The target was a helix-turn-helix protein from Bacteroidales.

Target sequence: MKTNRIMDDIRSTISPEMKLQMELSVAIANRIYDILEEKGMSQKDFARLMGKTETEVSRWLSGTHNLTMATICKISAALNADVVKVADRELEPACV

Starting minibinder: GKPLLSFKEYREKAKELVELIKSLPPEEREKAFESMKEDIKSEKGKAHFKKFVKLVEDANSPVSDKMVNRLLIIIILN

In silico complex, binder last:
């Protein structure tokens, strides 16, 4: 099917670093969407909350805009929800 | 040439795929979903797929950033 061909093209041509960048960027956007849905907020409501235009928040949520850590933190604080957490290797148990 | 596409270009490819899926007759769309479901190996991928199907089947809504983002992560996780 043509759908499988397009998916295979993406998988076969994407570099490991681009894959990680896209995975993180999209995961952040999807997490924000999930929070908004859970709170019953529209994208318009989100824009109003953040003091931004709908166009500006749309760029944030497209996954193509590099969000700064400051912006991510502002979003997390405004929504009162975690958006990003850092994996802490020092706290993992050394059970081997 | 080198396949060094930008993030935006990969996202455009995913958007084209969403548009293709939405343009399919219901029978063909279901077949595409079954094919995609068989490729998904991770639990995260399965969760994203479930949400993607819901978004696509929810009426005649236009292609949205939510749909594209869900499909991108499904592709990347596999």

All structures and binding effects here were computed rather than measured, so read each as a prediction.

The first mutant was D65I+I76W, both in the binder's helix 4. Asp65 had rested on the target's Ser62, while Ile76 had packed against its Lys19, Met22 and Glu23. With these replacements, the binder was predicted to hold the target less firmly, and the starting design remained the template. No reliable pose emerged. Tryptophan may have been too bulky for this spot, though losing the aspartate could also have mattered.

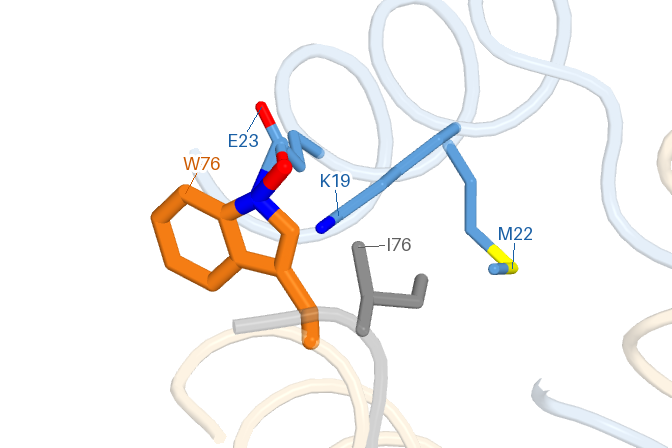
I76W beside the target's Lys19, Met22 and Glu23, with the old side chain gray, the new one orange and target residues blue. Only one of the repeated predictions is pictured each time, with dashes for its possible hydrogen bonds; only those that persist from model to model count as bonds in the text.

P3R+K66A changed a loop proline lying on the target's Thr13 and a helix 4 lysine lying on its Tyr33. The modeled complex was about equally stable, and the template stayed. Arg3 only grazed Thr13, Ala66 still reached Tyr33, and the binder's Lys51 gained a salt bridge to the target's Glu37. Small gains and losses may have canceled.

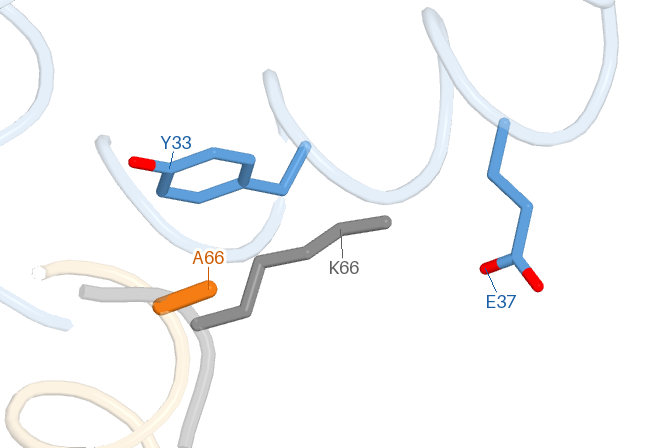
K66A with the target's Tyr33 and Glu37.

Next came A32S+I76L. Ala32, in helix 2, had brushed the target's Met1 and Thr3, and Ile76 sat against its Lys19, Met22 and Glu23. In the model, the pair appeared to enhance binding, and it became the template. Ser32 hydrogen-bonded to Thr3, while Leu76 kept the isoleucine's partners. The added hydroxyl suited a polar neighbor, but leucine's different branching may also have eased the fit.

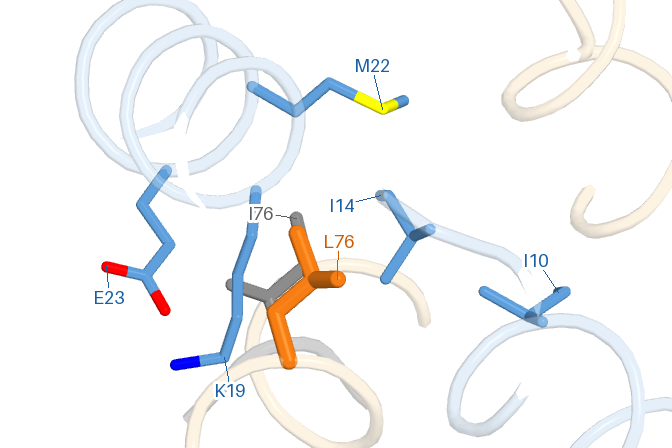
I76L among the target's Ile10, Ile14, Lys19, Met22 and Glu23.

F7H+N69R altered both helix 1 and helix 4. Phe7 had covered the target's Met18, Gln21, Met22, Ser25 and Gly63, and Asn69 had touched its Val26 and hydrogen-bonded to its Leu61 backbone. This mutant was a far worse predicted binder than the template and was dropped. It could not be placed with confidence. Histidine probably suited the methionines poorly, and a long, charged arginine may have been hard to accommodate.

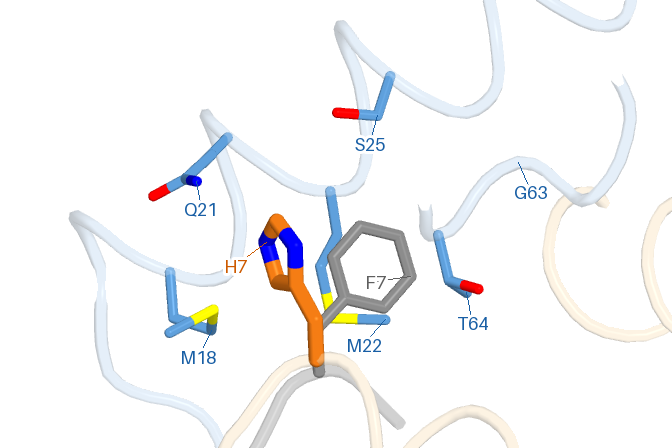
F7H with the target's Met18, Gln21, Met22, Ser25, Gly63 and Thr64.

L72M+L76A replaced two leucines in helix 4. Leu72 had packed on the target's Met22 and Val26, and Leu76 on its Lys19, Met22 and Glu23. The change left a much stronger binder by prediction, and both replacements were carried forward. The pose shifted: Met72 lay on Thr64, Ala76 touched Met22, and the binder's Lys2, Leu4 and Leu5 met the target's Thr13, with Leu5 making a backbone-to-backbone hydrogen bond. The binder's Phe7 gave up part of its patch. A small residue at 76, perhaps helped by the flexible methionine, may have let the binder settle differently.

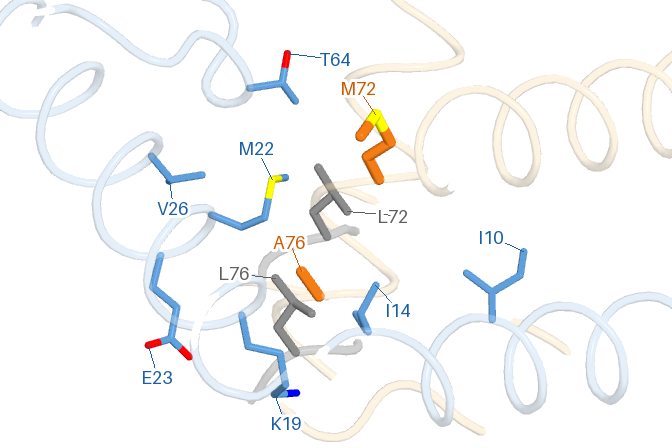
L72M+L76A with the target's Ile10, Ile14, Lys19, Met22, Glu23, Val26 and Thr64.

In K2R+L17M, the outgoing loop lysine had hydrogen-bonded to the target's Ser12 and touched its Thr13. Leu17, in helix 1, had packed on the target's Thr3, Ile6 and Met7. Incorporating the pair reduced predicted affinity, so it was set aside. Yet Arg2 kept the lysine's contacts and added a salt bridge to the target's Asp9, and Met17 kept the leucine's partners. The contacts did not explain the loss.

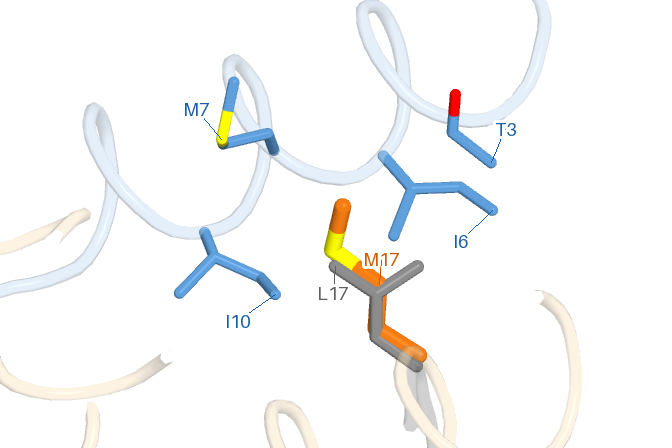
L17M against the target's Thr3, Ile6, Met7 and Ile10.

I21F+I75V enlarged a helix 1 residue that had skimmed the target's Thr3, and shortened a helix 4 residue that had packed on its Met7, Ile10 and Arg11. With these replacements, the modeled binder held the target less firmly, and the template was unchanged. Phe21 leaned on Thr3, but Val75 reached only Arg11, and helix 2 lost hydrogen bonds to the target's Asn4. Valine was probably too short for the hydrophobic patch, though the new ring may have disturbed helix 2.

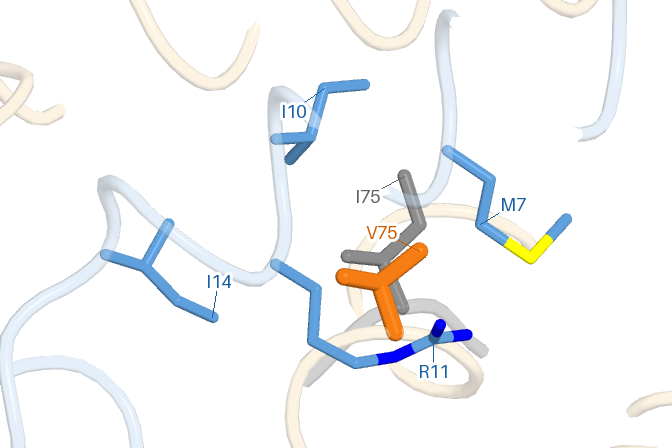
I75V with the target's Met7, Ile10, Arg11 and Ile14.

K2N+I75L revisited the binder's lysine beside the target's Ser12 and Thr13, and its isoleucine on the target's Met7, Ile10 and Arg11. The resulting complex was computed to be less stable and was not kept. Asn2 had no lasting partner. Leu75 held Met7 and Ile10 but not Arg11, and the binder's Leu17 came away from Met7. Like valine, leucine covered only part of isoleucine's site, suggesting that shape mattered as well as hydrophobicity.

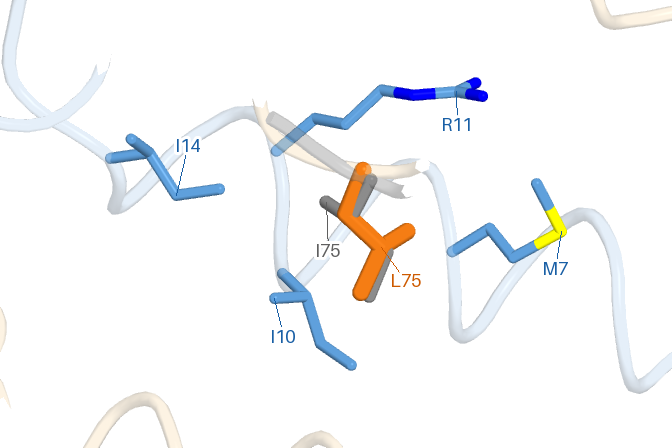
I75L with the target's Met7, Ile10, Arg11 and Ile14.

I73L+L77T lay toward the end of helix 4, where Ile73 had touched the target's Val26, Gly63 and Thr64, and Leu77 its Glu23. Modeling suggested that the pair impaired binding, so the template stood. Leu73 moved to Glu23 and Val26, and Thr77 scarcely reached Glu23. The binder's Phe7 regained its earlier patch, while its Leu5 lost the backbone bond to the target's Thr13. The binder seemed to have slid back toward its old arrangement.

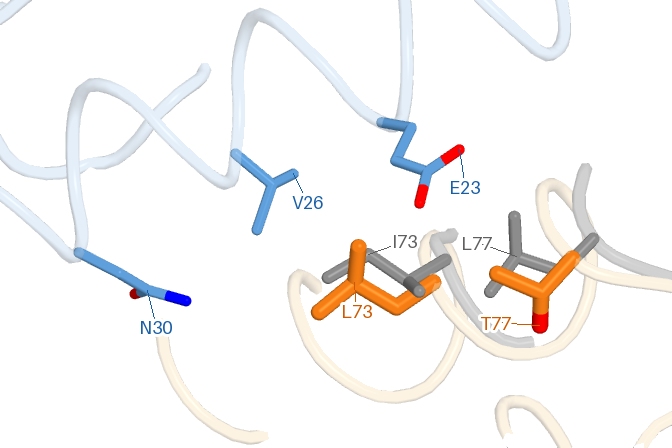
I73L+L77T near the target's Glu23, Val26 and Asn30, with the old binder laid onto the new pose.

L4F+L20Y introduced two aromatic rings. Leu4, in the opening loop, had rested on the target's Thr13 and Ser15, while Leu20, in helix 1, had made only glancing contact with its Lys2, Thr3 and Ile6. This mutant was a better predicted binder than the template and took its place. Phe4 spread across the target from Thr13 to Pro16, and Tyr20 packed on the target's Lys2 and Thr3. Broad rings probably covered surface that leucine could not, although their contributions were not separated.

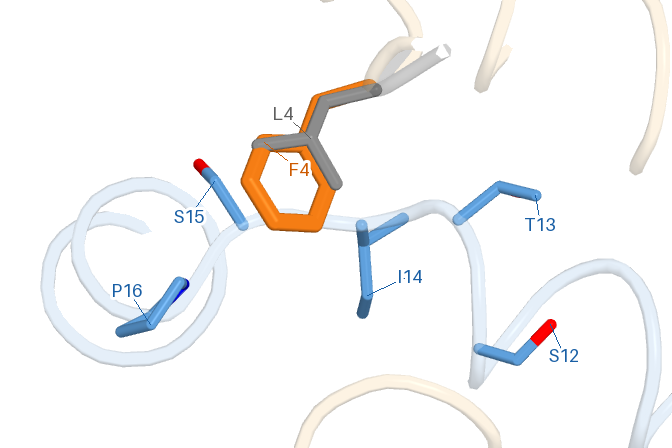
L4F along the target's Ser12, Thr13, Ile14, Ser15 and Pro16.

F4L+L5E changed that same binder loop. Phe4 had spanned the target's Thr13 to Pro16, and Leu5 had both packed on Thr13 and bonded to its backbone. The replacements left a much weaker binder in the prediction and were discarded. Leu4 took over the backbone bond but packed only on Thr13, while Glu5 merely brushed the target's Met18. Shrinking one hydrophobic side chain and charging its neighbor likely loosened the loop's grip.

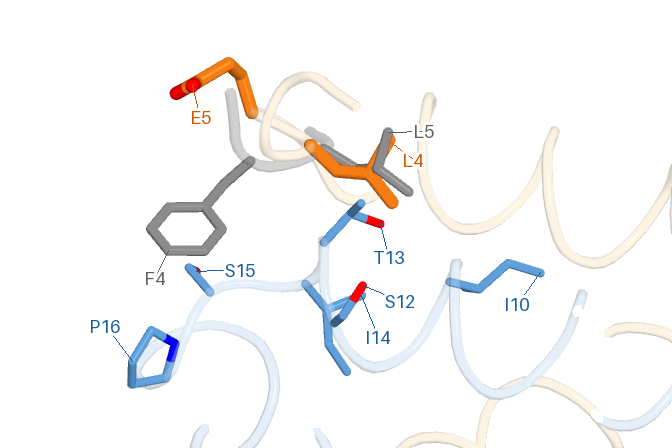
F4L+L5E with the target's Ile10 and Ser12 through Pro16.

K2V+S32N replaced a lysine that by then formed a salt bridge with the target's Asp9 and touched its Thr13, along with a serine resting on its Thr3. Incorporating them left predicted affinity about the same, and the template was retained. Val2 made no steady contact, whereas Asn32 packed on the target's Met1 and Thr3 and hydrogen-bonded to the latter. Either the salt bridge was worth little or the asparagine made up for it.

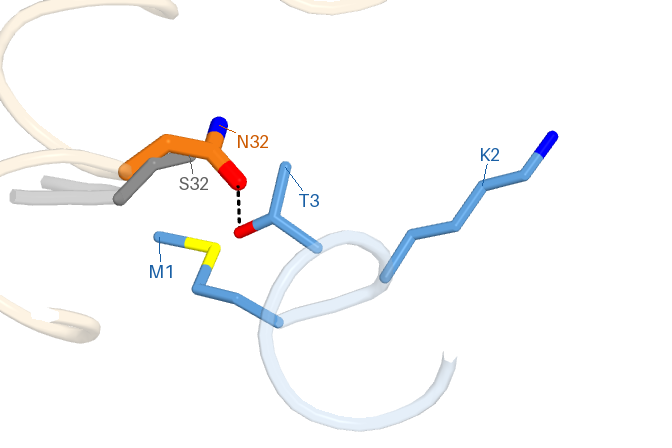
S32N beside the target's Met1, Lys2 and Thr3.

S35Q+N69L exchanged two polar residues. Ser35, in helix 2, had touched the target's Met1 and hydrogen-bonded to its Asn4 through both side chain and backbone. Asn69 had packed on the target's Thr64 and hydrogen-bonded to it. With this pair, the binder was predicted to hold the target far less firmly, and the mutant was dropped. Gln35 kept Met1 and the backbone bond but lost the side-chain bond, and Leu69 could only pack on Thr64. Losing polar links at separate sites plausibly contributed.

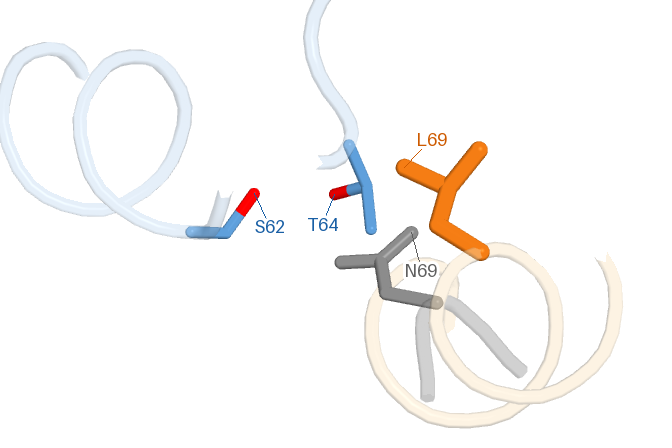
N69L with the target's Ser62 and Thr64.

S35Y+N69S took different side chains to the same binder positions, where serine had engaged the target's Met1 and Asn4, and asparagine its Thr64. Following these replacements, the modeled complex was less stable, so the template stayed. Ser69 preserved the hydrogen bond to Thr64, but Tyr35 only packed on Asn4, without bonding to it. As with glutamine, a larger residue at 35 seemed to fit less well than serine.

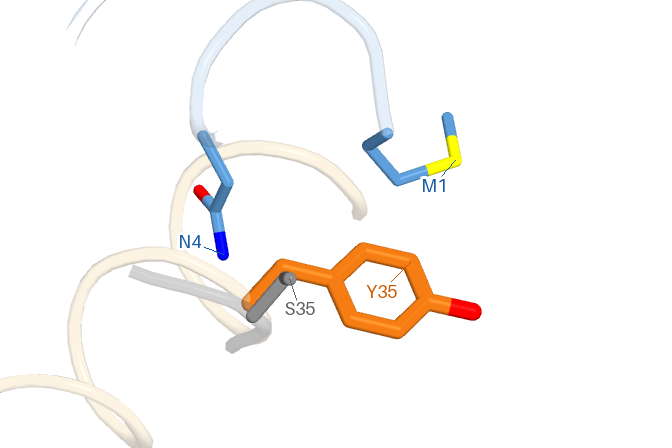
S35Y with the target's Met1 and Asn4.

F7Y+L17F sat in helix 1, where Phe7 had touched the target's Met18 and Thr64, and Leu17 its Thr3, Ile6 and Met7. The pair appeared to impair binding in the model and was not adopted. Tyr7 gained a hydrogen bond to the Thr64 backbone and Phe17 additionally reached the target's Ile10, although the binder's Asp39 lost its bond to the target's Asn4. These contacts offered no clear explanation.

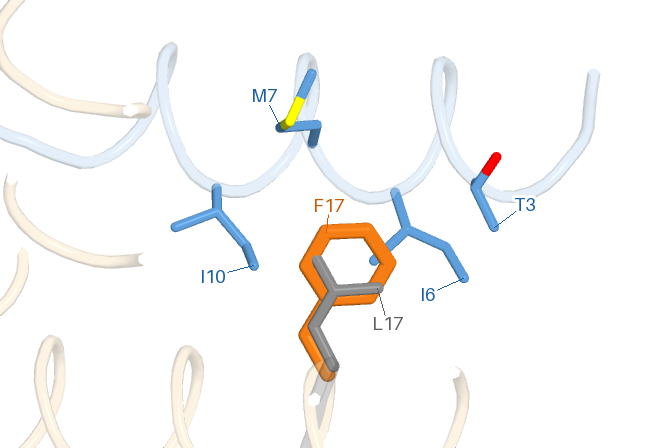
L17F against the target's Thr3, Ile6, Met7 and Ile10.

S6N+A14K enlarged two small binder residues. Ser6, in the loop, had just reached the target's Met18, and Ala14, in helix 1, had just reached its Ile10. This mutant was a far worse predicted binder than the template and was discarded. No dependable pose was found. A long, charged lysine facing a hydrophobic isoleucine was a plausible cause, though the asparagine could not be ruled out.

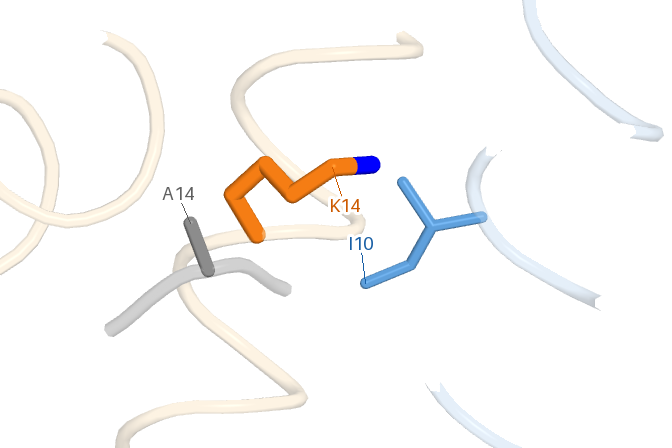
A14K facing the target's Ile10.

The best design overall was the template established by L4F+L20Y. It carried L4F, L20Y, A32S, L72M and I76A relative to the start, and was predicted to bind far better, with a confidently modeled interface.

Final sequence: GKPFLSFKEYREKAKELVEYIKSLPPEEREKSFESMKEDIKSEKGKAHFKKFVKLVEDANSPVSDKMVNRLMIIIALN

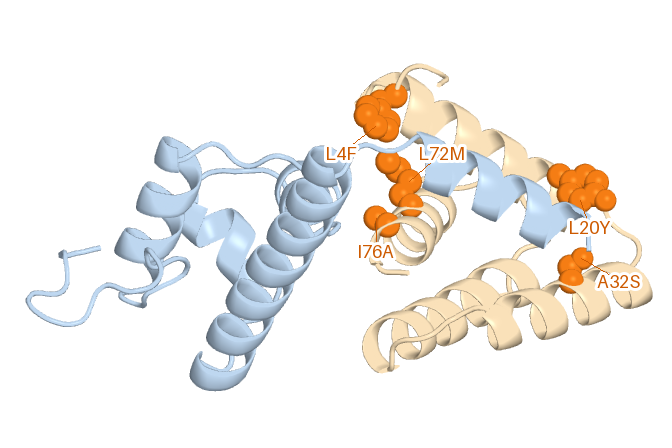
The final complex, with the target pale blue, the binder pale orange and side chains that differ from the start as orange spheres.

For this target, the predictions favored well-fitted hydrophobic side chains over its Ile6, Met7, Ile10, Ile14, Met18 and Met22, supplied by the binder's Phe7, Tyr10, Leu17, Met36 and Ile75. They favored aromatic rings at binder positions 4 and 20, with Leu5 holding the loop against the target's Thr13. In helix 4, a small Ala76 paired with Met72 did best, alongside Ile73 and Leu77. Compact polar residues suited the polar sites: binder Ser32 by the target's Thr3, Ser35 by its Asn4 and Asn69 by its Thr64.

The predictions argued against bulk at binder positions 35 and 76, charge at 5, 14 and 69, and even conservative replacements at 7, 17 and 75. Because replacements always came in pairs, these single-position lessons remain inferences. Added contacts alone were no guarantee of better predicted binding.